# A nanobody against a cyclic nucleotide-binding domain-containing protein from Priestia

Target sequence: MTNFAANVFFYEKRKGHLAKLTAICDSIEGFPLDYTAESLLDIELLYREIEKKEKWSIFQTSKEEFEEMMFVYFGEVVIESLTGAEWVIAEHPLLQGEQVMGIEYNAYAIYATAGFEDLNDQPLHHLFYEYERFTRRKAI

Starting nanobody, numbered sequentially along the chain: QVQLQESGGGLVQAGGSLRLSCAASGSTVSGNDVTWYRQAPGKQREWVATMSDEGSGSYASSVEGRFTLSRDNAKNTVYLQMNSLKPEDTAVYYCNLYVDYRKYWGQGTQVTVSS

Here is the predicted structure of the unmutated complex.
Amino acid sequence: MTNFAANVFFYEKRKGHLAKLTAICDSIEGFPLDYTAESLLDIELLYREIEKKEKWSIFQTSKEEFEEMMFVYFGEVVIESLTGAEWVIAEHPLLQGEQVMGIEYNAYAIYATAGFEDLNDQPLHHLFYEYERFTRRKAI
Amino acid sequence: QVQLQESGGGLVQAGGSLRLSCAASGSTVSGNDVTWYRQAPGKQREWVATMSDEGSGSYASSVEGRFTLSRDNAKNTVYLQMNSLKPEDTAVYYCNLYVDYRKYWGQGTQVTVSS
């Protein structure tokens, strides 16, 4: 019951995030949201420019919301690319009683936590490099 | 109008070197991201390297240590030095300039690496 309710909640949240991210990208010429690994470079580029120019309100979103949308999109790219990858729900590693969604493939997982926050503090192309870490787990 | 012109492609033996140029007009390479992609026949376009707006370079794992980016702001040009070339580096190489939320593409330059 609790896991069923959580699955429905996160599924609806992911659906909403993808729809909003799609709408933002459709408003920008030459910005395909095609679920390829290379599109992760494009999404990060957009994030960094919006943050640099402080234009979150023009796109009717926030930095934090866009980070959540990027994580959902990243997970869909992984699932599209790797048979057997799936969305999972786990306990938050630091906040007791809270749940987070994550992507698992074989012995590797990443969760919707601080890894995709403040991307300007991360090396360029962070999303693409995290995707490559999943692809290197095929040997298991 | 933003325009990009790639040059420097050609035929080279495996182990050889080439330097590609991406010359921009209508906007500057300084302060904007310039990215190299490549596409081999029948394959999806693949990321190669990016010169960030701040002037730092990042590289795909398949080319890291062999390819080096540089930028000449006075000539408004980004260079891709390609060393230790392999037959699998054979592709059309495209540069891309990202300005004001838009991506501008050049027409590409052919690189062919023979064994």

All structures and binding effects described here were computed, and none was measured.

## CDR2 near target Y129

The first mutant carried Y59V in the binder's CDR2, where Y59 made a backbone hydrogen bond with target Y129. Our model estimated that the change did not alter binding appreciably, and the starting design remained the current lead. V59 had no steady contact with the target, and the hydrogen bond from binder S58 to target H125 also disappeared. Neither interaction seemed essential.

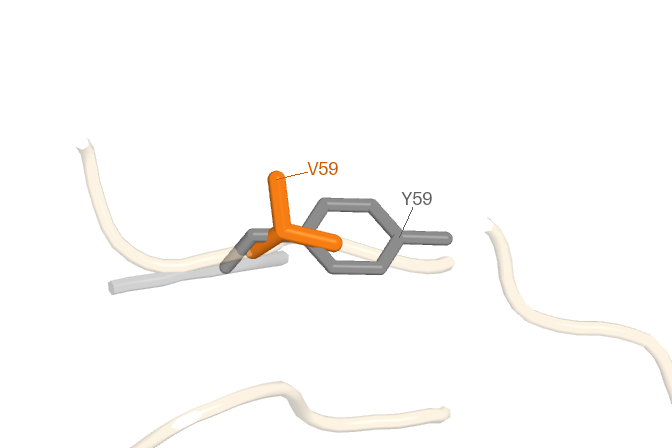
Y59V, with no target residue near enough to draw; close-ups show the old side chain in gray, the new one in orange and target residues in blue. Throughout, dashed lines are the polar contacts of just the one model drawn; a bond that most other predictions lack is treated as absent in the text.

Y59F kept the ring and removed only the hydroxyl from the same tyrosine, which met target Y129 through a backbone bond. This mutant was predicted to bind about as strongly as the current lead and was not adopted. F59 only grazed Y129, suggesting that the hydroxyl contributed little.

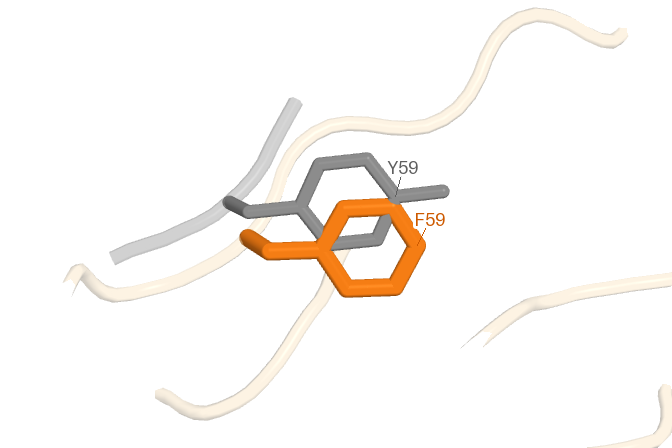
Y59F, with no target residue close enough to be shown.

## CDR3 around target E49

In CDR3, Y98T replaced a tyrosine that lay against target L45 and E49 and was hydrogen-bonded to E49. Predicted binding was impaired, and Y98 was retained. The mutant could not be placed reliably on the target, so its contacts were unknown. Threonine also has a hydroxyl, but it was probably too short to cover the helical surface reached by the ring.

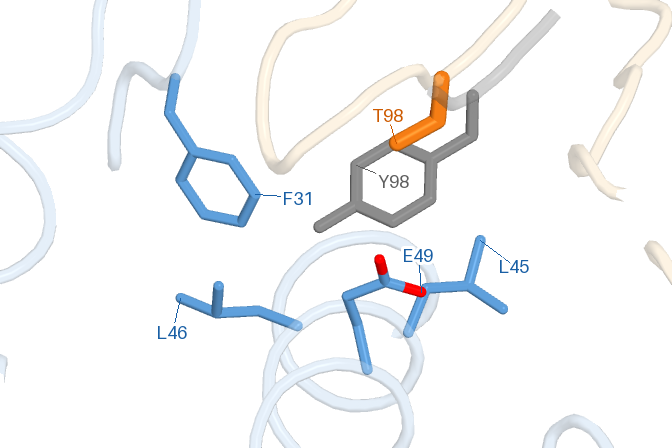
Y98T beside target F31, L45, L46 and E49.

D100T altered a binder residue with mixed surroundings. The aspartate formed a salt bridge with target K53 and a backbone hydrogen bond with E49, but also sat near the like charge of E49. Our model estimated that the change diminished binding, so it was dropped. No dependable pose emerged. A plausible reading was that the attraction to K53 was worth more than any relief from repulsion.

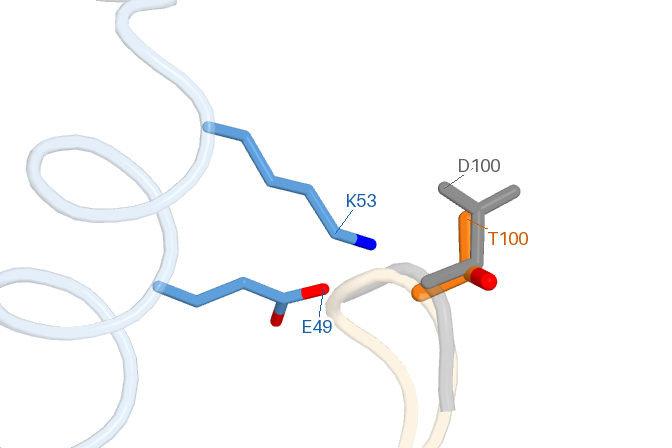
D100T with target E49 and K53.

## CDR2 at the target's 123–125 loop

S58Y put a large aromatic side chain in place of the binder serine that hydrogen-bonded to target H125. In the prediction, this mutant bound more strongly than the current lead, and it took over that role. Y58 rested on target P123 and L124, while framework residue Y37 of the binder gained contact with target L41. Covering the loop's nonpolar side chains apparently paid better than the serine's hydrogen bond.

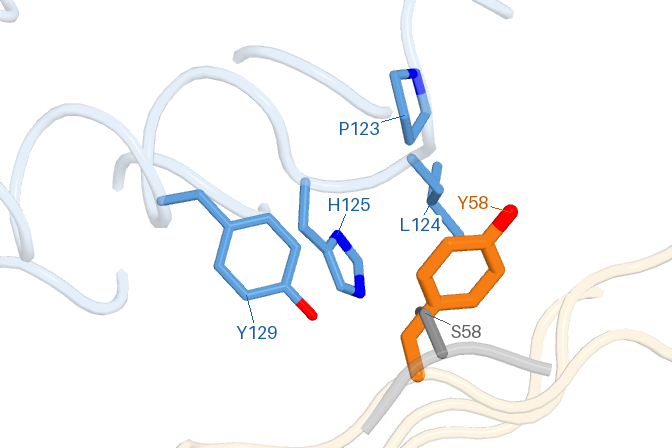
S58Y with target P123, L124, H125 and Y129.

## CDR3 against target L46, I50 and F59

Y101V shortened a binder tyrosine that nestled against target L46, E49, I50 and F59 and made a backbone hydrogen bond with E49. Computed binding was severely impaired, and the change was discarded. The model found no convincing arrangement for the complex. Valine is hydrophobic, but it probably lacked the reach and flat face needed to fill this largely nonpolar site.

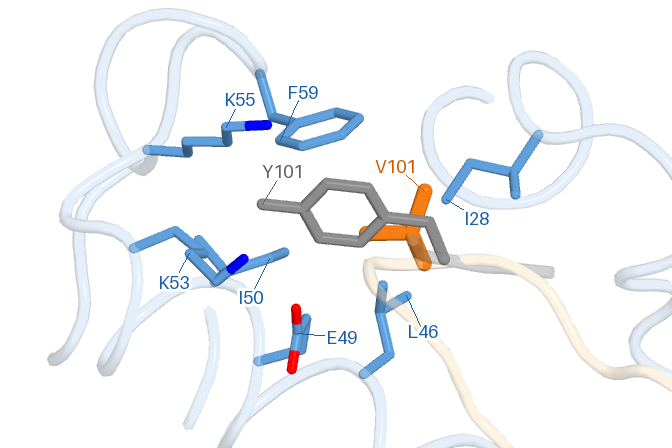
Y101V amid target I28, L46, E49, I50, K53, K55 and F59.

Y101F took only the hydroxyl from that tyrosine, leaving the ring that met target L46, E49, I50 and F59. Our model estimated that binding was essentially unchanged, and the current lead kept Y101. F101 held those packing partners and also touched K53 and K55, although its backbone bond to E49 was gone. Elsewhere, binder Y37 left target L41, Y98 lost its hydrogen bond to E49, and R102 lost a salt bridge with target E29. Together with the valine result, this pointed to the ring as the important feature.

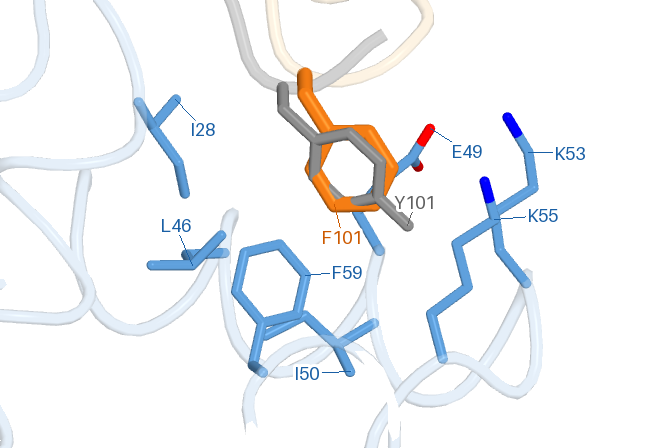
Y101F amid target I28, L46, E49, I50, K53, K55 and F59.

## The CDR2 edge of the interface

Y59S placed a small polar residue at the binder position that had the backbone hydrogen bond to target Y129. The mutant was expected to bind about as well as the current lead and was set aside. S59 made only glancing contact with Y129. Since valine, phenylalanine and serine were all tolerated, this side chain probably had little part in recognition.

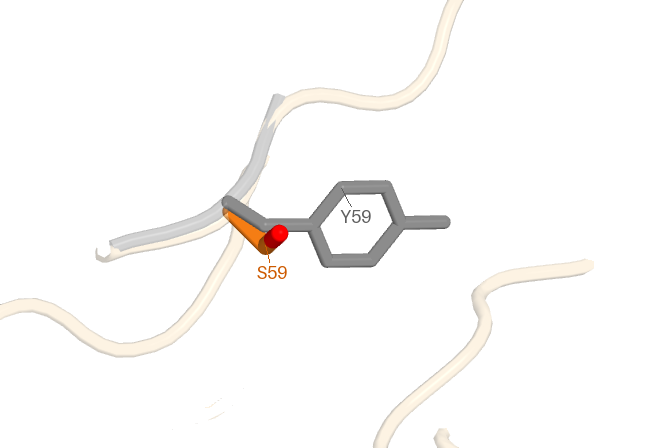
Y59S, with no target residue within drawing range.

## CDR1 near target L45

D33Y exchanged a CDR1 aspartate that lay against target L45. Predicted binding was improved, and this mutant, carrying D33Y/S58Y, became the current lead. Y33 kept the contact with L45 and extended to target L124, linking the helix and the loop. An aromatic ring likely suited these leucines better than a carboxylate, which is costly to shield from water without a polar partner.

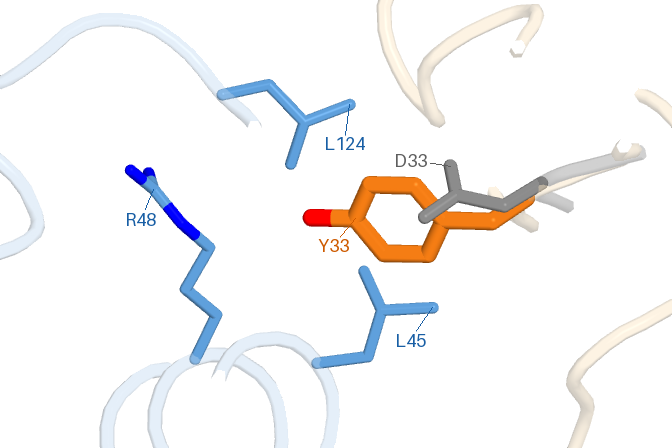
D33Y with target L45, R48 and L124.

## Charged contacts of CDR3

D100I made binder position 100 hydrophobic, replacing the aspartate that paired with target K53 and lay beside E49, to which it had a backbone bond. Our model estimated that this weakened binding, and D100 stayed. I100 scarcely reached E49 and could form no salt bridge. Binder Y98 also lost its hydrogen bond to E49, and R102 stopped packing against target E29. Both neutral replacements had now fared worse, consistent with a need for the charge, although their branched shapes may also have strained the loop.

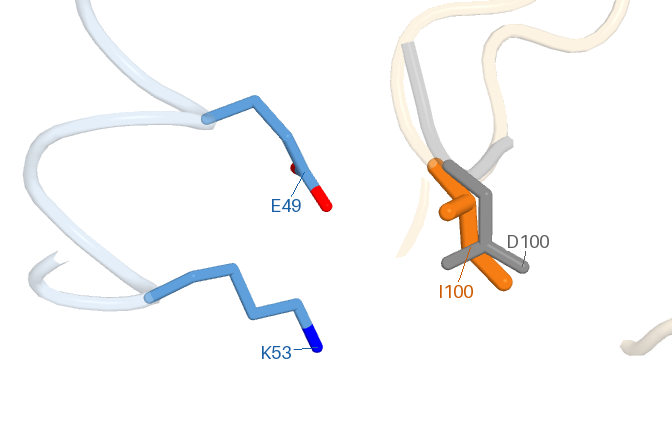
D100I with target E49 and K53.

R102K swapped one positive residue for another where the binder's arginine leaned on target E29 and formed a salt bridge with it. The mutant was predicted to bind about as strongly as the current lead and was not carried forward. K102 preserved the salt bridge without the packing, so arginine's broader end group seemed dispensable.

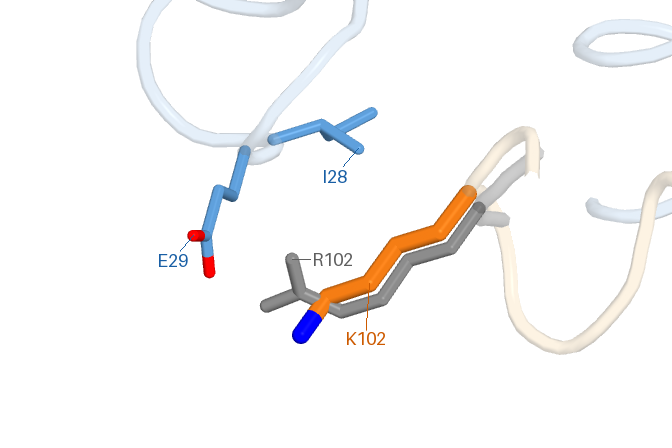
R102K next to target I28 and E29.

## CDR3 over target L45 and E49

Y98F removed the hydroxyl from the binder tyrosine that packed against target L45 and E49 and hydrogen-bonded to E49. Modelled binding was improved, making D33Y/S58Y/Y98F the current lead. F98 gave up the hydrogen bond but contacted target F31 and L46 as well as L45 and E49. Binder G31 gained a backbone hydrogen bond with target K52, while W47 lost contact with target Y129 and Y101 lost its backbone bond to E49. Read alongside Y98T, this suggested that the site needed a ring, and that a wholly nonpolar one settled better among the hydrophobic residues.

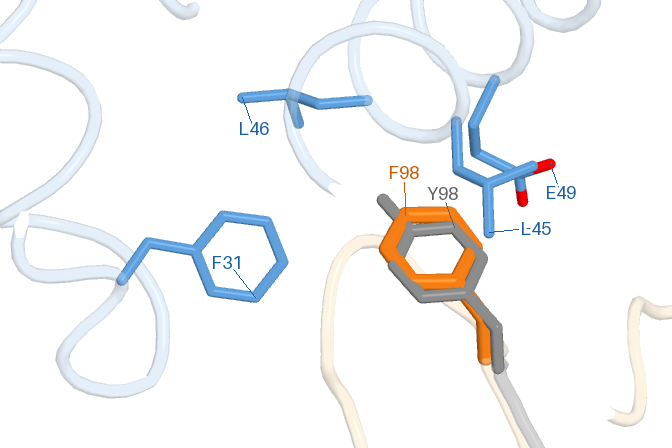
Y98F beside target F31, L45, L46 and E49.

## CDR2 over target L124

Y58F made the same exchange in CDR2, where binder Y58 now rested on target L124. Our model estimated no real change in binding, so the tyrosine was kept. F58 also lay on L124, and binder W47 regained contact with target Y129. The ring appeared to do the work here, with the hydroxyl neither helping nor hindering.

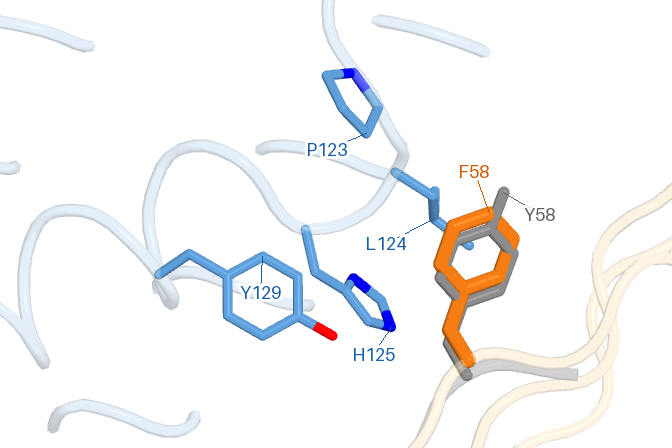
Y58F with target P123, L124, H125 and Y129.

## CDR3 at target I28 and E29

R102Y replaced the binder arginine that touched and paired with target E29. This mutant was expected to bind about as strongly as the current lead, which stayed in place. Y102 lay against target I28 instead, and binder F98 lost contact with target L46. The new packing might have offset these losses, or the salt bridge might have been worth little to begin with.

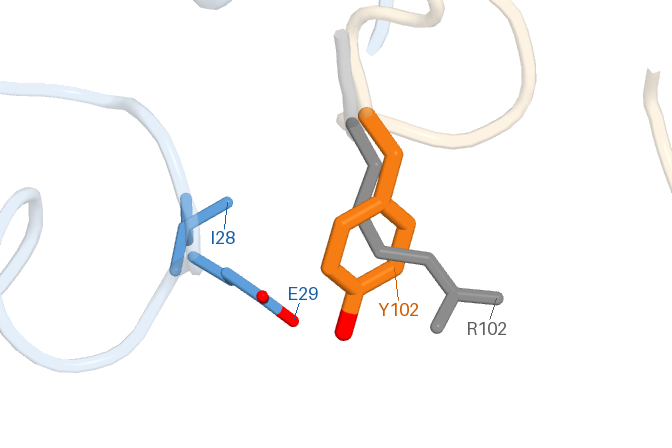
R102Y next to target I28 and E29.

R102V substituted a short nonpolar side chain for the same partner of target E29. Predicted binding was about the same, and the change was not kept. V102 had no lasting contact with the target, although binder W47 and Y59 recovered their respective packing and backbone bond with target Y129. The tolerance of lysine, tyrosine and valine suggested that the E29 salt bridge was optional.

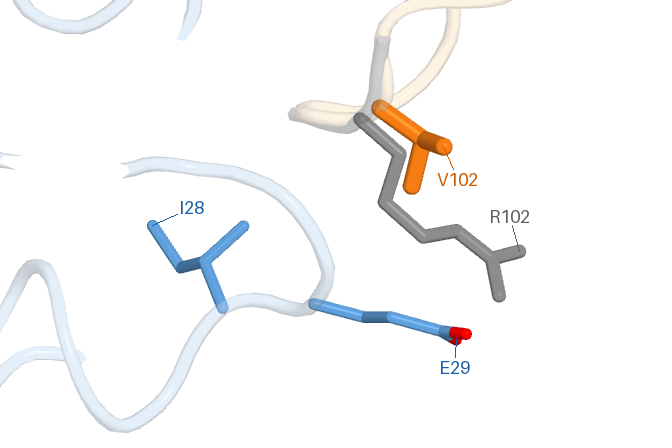
R102V next to target I28 and E29.

## The interface as a whole

The best design overall carried D33Y/S58Y/Y98F. It was predicted to bind far better than the starting nanobody, with a confidently modelled interface.

Its sequence: QVQLQESGGGLVQAGGSLRLSCAASGSTVSGNYVTWYRQAPGKQREWVATMSDEGSGYYASSVEGRFTLSRDNAKNTVYLQMNSLKPEDTAVYYCNLFVDYRKYWGQGTQVTVSS

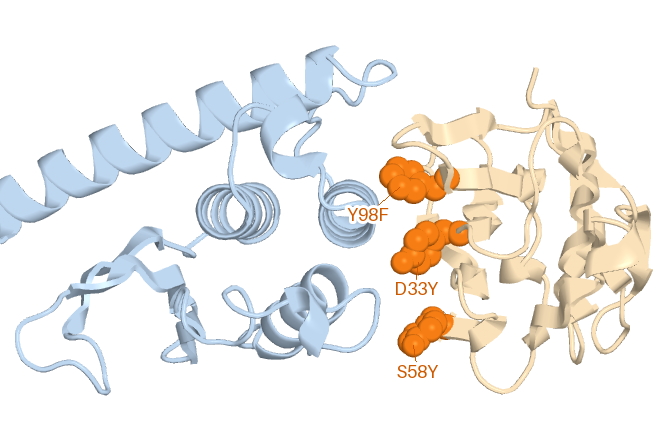
The whole final complex, with the target in pale blue, the binder in pale orange and the side chains that differ from the start as orange spheres.

The predictions favored aromatic rings on the target's nonpolar surfaces. Binder position 101 did well with tyrosine or phenylalanine against target L46, I50 and F59, and position 98 did best with phenylalanine against F31, L45 and L46. Tyrosine at 33 spanned L45 and L124, and either ring at 58 covered L124. Among polar contacts, the predictions favored keeping binder D100 opposite target K53.

The final model also placed binder Y37 and W47 on target L41, W47 on H125 and F128, and T50 in a hydrogen bond with H125. Binder D53 and K103 formed salt bridges with target K52 and D42, respectively. These positions were never varied, so their importance remained untested.

Binder positions 59 and 102 accepted every replacement tried, without predicted gain. The changes to avoid, by these predictions, were small side chains in place of the rings at 98 and especially 101, and neutral, branched residues in place of D100.